Fitting a nanobody to a diguanylate cyclase

How can a binder cover a greasy patch while accommodating the charges around it? This site, on a protein from Pseudomonadota listed as a diguanylate cyclase, poses that problem: its largely helical surface mixes alanine, valine, leucine and phenylalanine with acidic and basic side chains. Every structure and outcome here is a prediction, and none rests on a binding measurement.

The target sequence, which may be a single domain: MNRTEQFRLLAKYNEWMNLKLYEAAASLPAEARQAERGAFFGSLHGTLQHIVAADTIWLRRFGSHARFADVLADCTALPQPPSLQGEEMEFEAMRARRVFLDRQILQWTDALGEDDLDQTLQYRSMNGSPGSRPMDGLLLHFFNHQTHHRGQATTLLSQAGADVGATDLLILVADI

The starting nanobody: EVQLVESGGGLVQAGGSLRLSCVASGIGARIILMAWYRQPPGNERDWVATIYQDWINYADSVKGRFTVSRDNAKNTLYLQMNSLEPEDTATYYCWDLLKKIWGQGTLVTVSS

Modelled complex:
């Protein structure tokens, strides 16, 4: 499995998990999603909102690269999130945004070539500091960051009594 | 600038039907991720339905009675409302979730 195939697998895992997380979250009352539980971003809702904000920030950065400007045009057209917490979104709007982002990520990773992964991305952090990093490392960060915070979200869902089901990436790895 | 204009609202008796339209216009007008919301008199705005490509999601209160659709060539979003109930009385808004643009709203009144 080469690097582009690995990132396509991670994009599929990302969508598969997000559909299950949001279905489980939708089964809860709004109050349970919004309840302060001491998580890093406070609540289940705050955790999901952060992932959307971080993904939006990164997809806008990736789309600023000329190679990805066309395939990510609809992402770069999104407003910059005001903070790492993201803008306040009601749950169904956030769910719809999540579906949009996941399909954008899938079409983006389908368009990746190995040469694209050797590129360097120039970008600015939220505080304006310049960044310059290898594309393949940034894609690793992008998907790893989502999985990290999804782990926080699945814990919050389980504590609230919602069942996410299977979470193993292994399920999507072909059995040869 | 992109603008959204709803139409098709009016007075209808319970059990009746209405079809709402939302036309997107202006430079760069392209419907991608769209929703219908409604605001009952004296109440907060409620989500009704969302459409993105083949993904469609409905509020439980309208599922089976309302159908959202779109015509990309006309940049038009539709809401077909069947088996209307008095609780469906509201101003209906279309919402572009990506551009964060609301339409002006169209009033639907369902009489008993």
């Amino acid at each position: 499995m080469n690097r582009t195939e690995q990132f396509r697998l991670l994009a599929k895992y990302n969508e598969w998990m997000n559909l299950k997380l949001y279905e489980a979250a939708a089964s809860l009352p709004a109050e349970a999603r919004q309840a302060e539980r001491g998580a890093f971003f406070g609540s289940l809702h705050g955790t999901l909102q952060h992932i959307v904000a971080a993904d939006t920030i990164w997809l806008r950065r990736f789309g600023s690269h000329a190679r990805f400007a066309d395939v990510l045009a609809d992402c770069t057209a999104l407003p910059q999130p005001p903070s790492l917490q993201g803008e306040e979104m009601e749950f169904e709007a956030m769910r719809a945004r999540r579906v949009f982002l996941d399909r954008q990520i899938l079409q983006w990773t389908d368009a990746l070539g190995e040469d694209d992964l050797d590129q360097t991305l120039q970008y600015r952090s939220m505080n304006g500091s310049p960044g310059s990093r290898p594309m393949d490392g940034l894609l690793l960060h992008f998907f790893n960051h989502q999985t990290h915070h999804r782990g926080q979200a699945t814990t919050l869902l389980s504590q609230a009594g919602a069942d996410v089901g299977a979470t193993d990436l292994l399920i999507l790895v072909a059995d040869i | 600038e992109v603008q959204l204009v709803e139409s098709g609202g009016g007075l209808v008796q319970a059990g009746g039907s209405l079809r709402l339209s939302c036309v997107a216009s202006g430079i760069g007008a392209r419907i991608i991720l769209m929703a219908w919301y409604r605001q009952p008199p004296g109440n907060e705005r409620d989500w009704v339905a969302t459409i993105y490509q083949d993904w469609i999601n409905y509020a439980d209160s309208v599922k089976g009675r309302f159908t959202v659709s779109r015509d990309n060539a006309k940049n038009t979003l539709y809401l077909q409302m069947n088996s209307l109930e008095p609780e469906d009385t509201a101003t209906y808004y279309c919402w572009d979730l990506l551009k964060k643009i609301w339409g002006q709203g169209t009033l639907v009144t369902v009489s008993s």

Residues are numbered sequentially along each chain, not by an antibody scheme. Each trial edits the baseline, meaning the best design so far, and is compared with it.

What happens with L98D, which puts an acid in the binder's CDR3 loop? Result: the modelled interaction gets far weaker. The leucine rests against target L78 and F100, whereas the variant has no reliable pose. Burying a charge against these nonpolar groups would probably cost it its water with little in return.

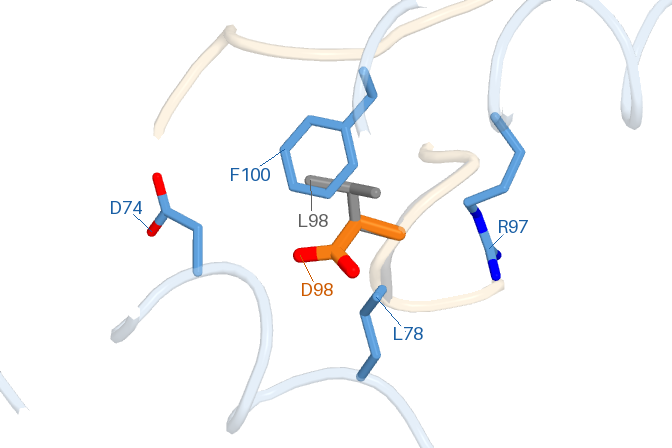
L98D laid onto the baseline pose near target D74, L78, R97 and F100, with the old side chain gray, the new one orange and the target blue. Dashes in these pictures mark polar contacts in a single prediction; some don't hold up in repeat predictions, and the text doesn't count them.

How does an aromatic ring fare at the same position, in L98Y? Result: the variant is far inferior by the score. Tyrosine keeps the contacts with target L78 and F100, reaches D74 and hydrogen bonds to its backbone. Extra contacts need not mean a better fit, and the ring may be too bulky here.

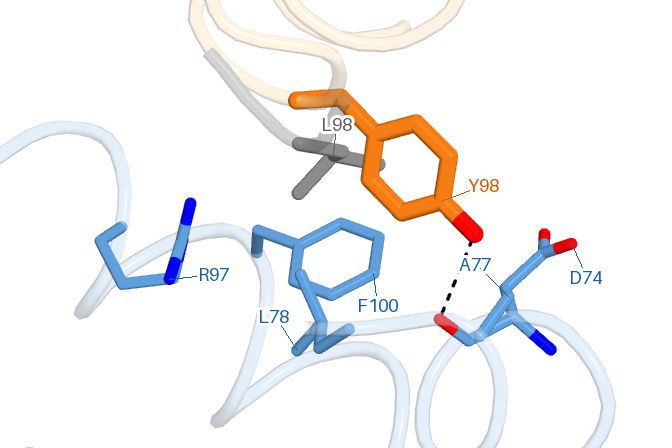
L98Y with target D74, A77, L78, R97 and F100.

What does L97T do, one position earlier in CDR3? Result: the modelled interaction is essentially unchanged, and the baseline stays. Leucine lies against target A93 and makes a backbone hydrogen bond to target R97, while the smaller, polar threonine only grazes that arginine. Those contacts seem dispensable.

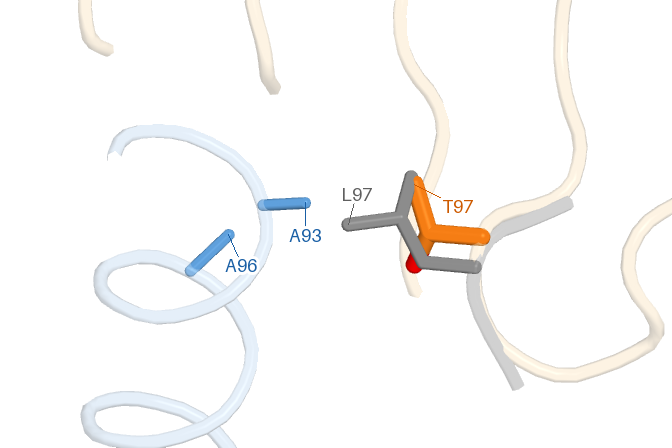
L97T with target A93 and A96.

What follows from K100A, which shortens a CDR3 lysine to a methyl group? Result: the modelled interaction gets stronger, and this becomes the baseline. The lysine forms a salt bridge with target E87, and alanine has no persistent contact. The contacts do not explain the gain, though an exposed salt bridge may barely repay the cost of immobilizing a flexible side chain.

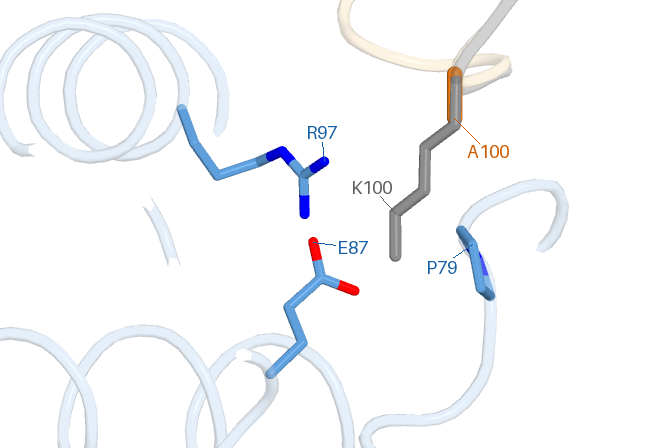
K100A with target P79, E87 and R97.

How do Q53K in CDR2 and L98F in CDR3 perform together? Result: by the score, the pair is inferior. Glutamine's hydrogen bond to target R103 gives way to a lysine that just brushes R103 and Q107. Phenylalanine adds target D74 and A77 to leucine's contacts. Like charges meeting or an oversized ring could be responsible, but neither edit is isolated.

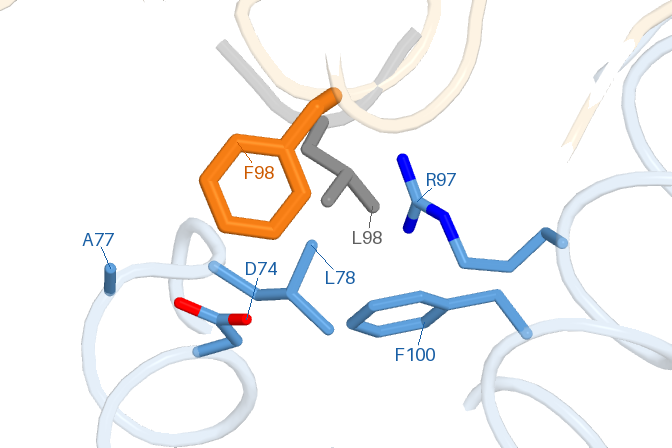
L98F with target D74, A77, L78, R97 and F100.

What about L98V, one carbon smaller? Result: this design is superior by the score and takes over as the baseline. Valine retains target L78 and F100 and adds A77. Elsewhere, binder I32 now touches target D74, binder Y37 packs against target E90, and binder Y52 hydrogen bonds to target Q104. A compact, branched side chain may let the whole nanobody settle more snugly.

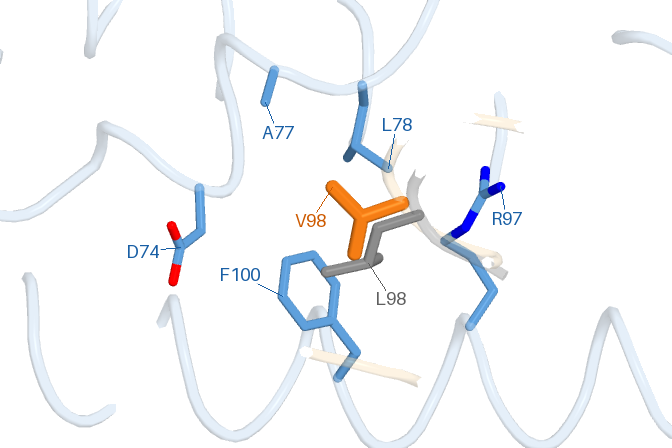
L98V with target D74, A77, L78, R97 and F100.

What comes of combining K99R and A100M in CDR3? Result: the modelled interaction grows stronger, and both edits enter the baseline. Arginine, like the lysine before it, only skims target A77. Methionine lies against target P79, which alanine hardly reaches. That nonpolar contact is a plausible cause, although the credit belongs to the pair.

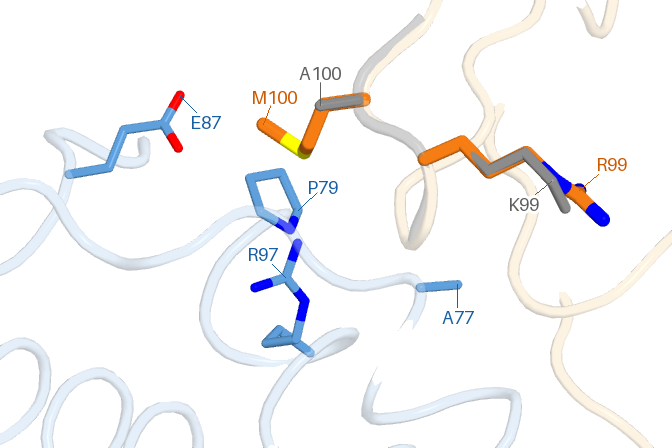
K99R and A100M with target A77, P79, E87 and R97.

How does the binder respond to L33P in CDR1? Result: the modelled interaction weakens. Leucine spans target A96 and F100, while proline keeps only F100. Binder I32 also loses target D74 and F100, and binder Y37 its packing on E90, although binder Y52 gains target V99 and binder W55 gains R95. Proline's short reach and constrained backbone may shift the interface.

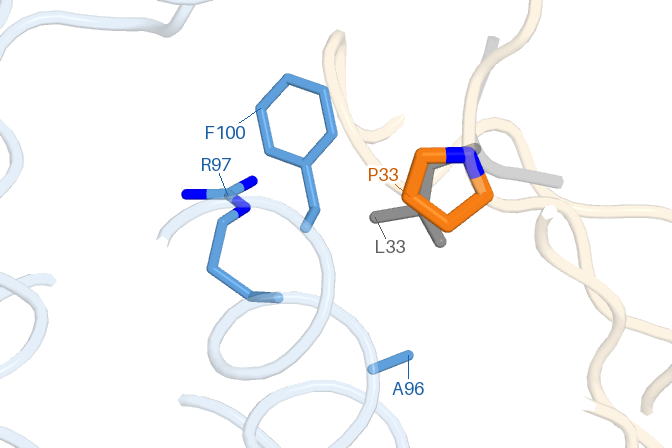
L33P with target A96, R97 and F100.

What does V98A do to the baseline? Result: it leaves the design inferior by the score. Valine's packing against target A77, L78 and F100 disappears, and alanine offers only a backbone hydrogen bond to target R97. The variants at this position suggest a nonpolar space that alanine underfills, valine suits, and larger side chains increasingly crowd.

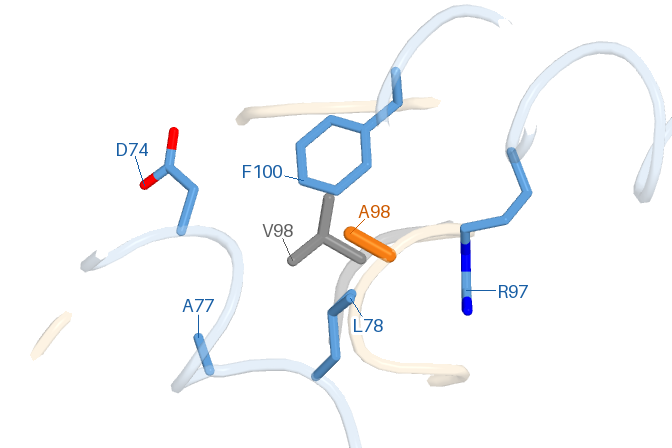
V98A with target D74, A77, L78, R97 and F100.

What is the effect of I32V in CDR1? Result: the two designs are about level by the score, so isoleucine stays. Both side chains sit against target D74 and F100, suggesting that isoleucine's extra carbon contributes little.

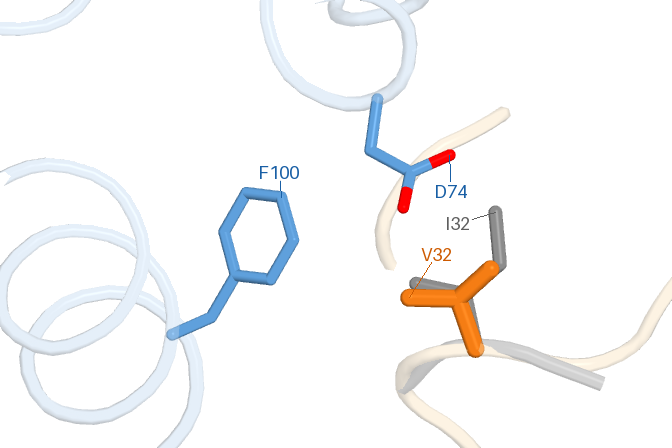
I32V with target D74 and F100.

Where do I32Y in CDR1 and D54E in CDR2 lead? Result: the modelled interaction becomes much weaker. Tyrosine still touches target D74 and adds a hydrogen bond to it, but loses F100. Glutamate preserves aspartate's salt bridge to target R103. The lost nonpolar contact is the likelier culprit, yet the longer acid cannot be cleared.

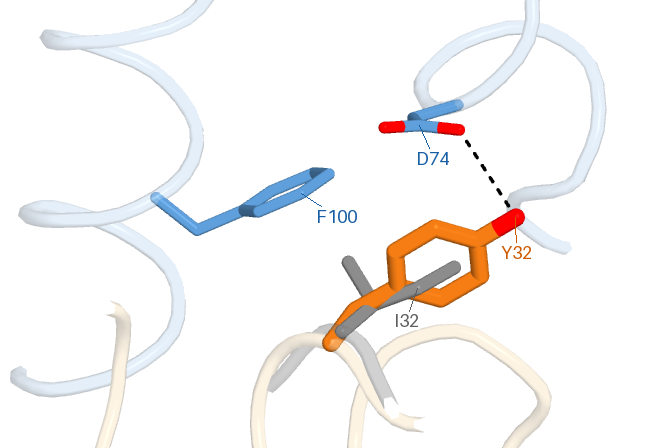
I32Y with target D74 and F100.

How does Y52R play out in CDR2? Result: the score rates it far inferior. Tyrosine lies against target F100 and R103 and hydrogen bonds to Q104, whereas the arginine variant cannot be placed with confidence. It presumably sacrifices the ring's broad contact while bringing a positive charge next to R103.

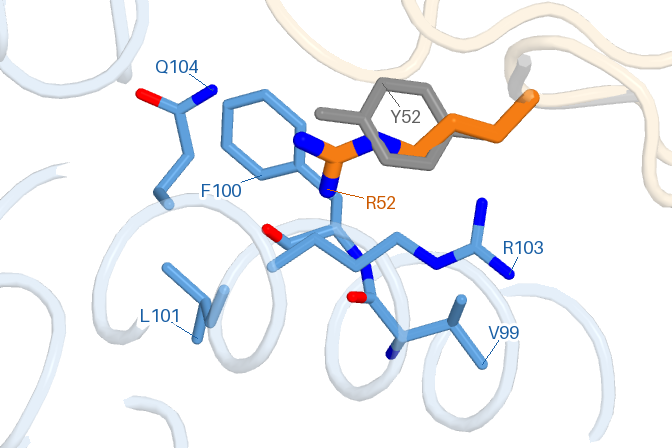
Y52R laid onto the baseline pose near target V99, F100, L101, R103 and Q104.

What happens with L33M, which exchanges one nonpolar CDR1 side chain for another? Result: a weaker modelled interaction. Methionine touches target A96 and F100 just as leucine does, but binder T50 loses its contact with A96. Taken with the proline variant, this suggests that leucine's branched shape matters as well as its greasiness.

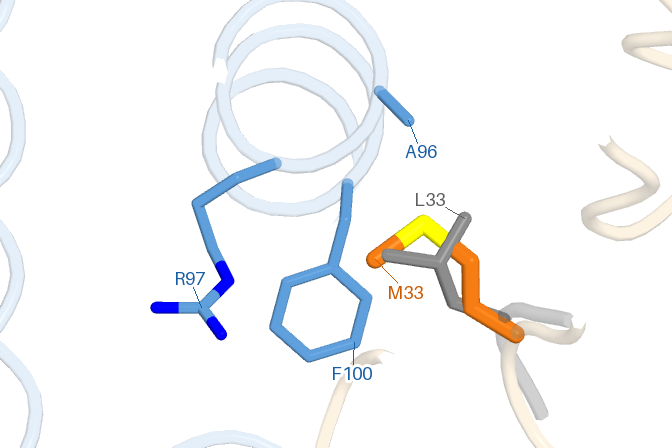
L33M with target A96, R97 and F100.

What about W55L in CDR2? Result: this variant is inferior by the score. Tryptophan covers target A96 and V99, while leucine contacts R103 instead. Binder Y37 also loses its packing on target E90, and binder N57 its hydrogen bond to E92. The broad ring probably helps hold this side of the nanobody against the helix.

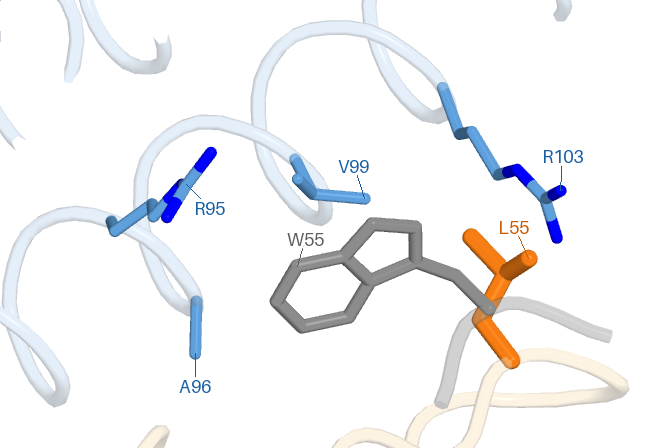
W55L with target R95, A96, V99 and R103.

How does L97R in CDR3 compare? Result: the modelled interaction gets far weaker. Leucine touches target A93 and bonds through its backbone to target R97, but the variant yields no dependable pose. Since threonine is tolerated, the likely trouble is arginine's length and positive charge beside the target's own arginine, more than the loss of leucine.

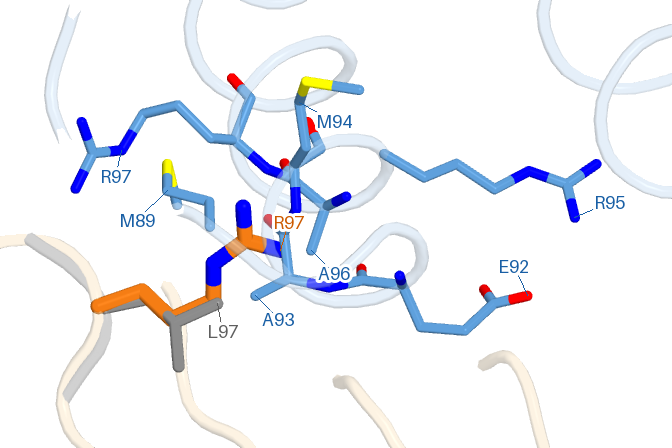
L97R laid onto the baseline pose near target M89, E92, A93, M94, R95, A96 and R97.

The best design carries L98V, K99R and K100M relative to the start. It is far superior by the score, and its interface is predicted with confidence.

Its sequence: EVQLVESGGGLVQAGGSLRLSCVASGIGARIILMAWYRQPPGNERDWVATIYQDWINYADSVKGRFTVSRDNAKNTLYLQMNSLEPEDTATYYCWDLVRMIWGQGTLVTVSS

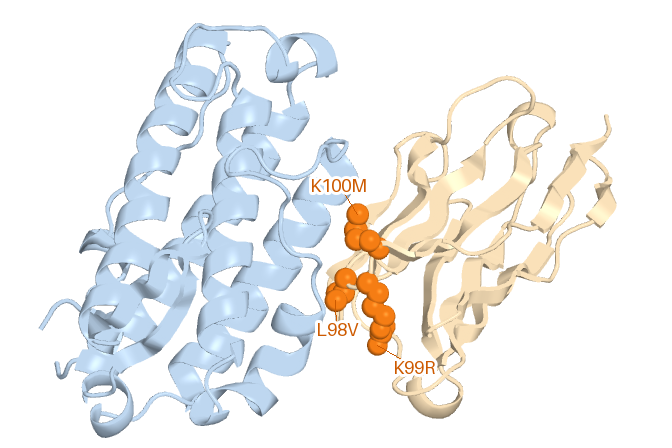
The final complex, with the target pale blue, the binder pale orange and side chains that differ from the start as orange spheres.

What does this target want from a binder? The predictions favor closely fitted nonpolar cover around target F100: valine at binder position 98, leucine at 33, isoleucine or valine at 32, and tyrosine at 52. They also favor binder W55 over target A96 and V99, and M100, tested alongside R99, against target P79.

Polar contacts ring this core, with binder R30 meeting target D74, binder Y37 and N57 meeting E90 and E92, and binder Q53 and D54 meeting R103, though none of these residues is edited alone. The salt bridge to target E87 appears expendable.

The predictions argue against an acid, a large ring or alanine at binder position 98, arginine at 52 or 97, proline or methionine at 33, and leucine at 55. Throughout, they favor fit over simply adding contacts.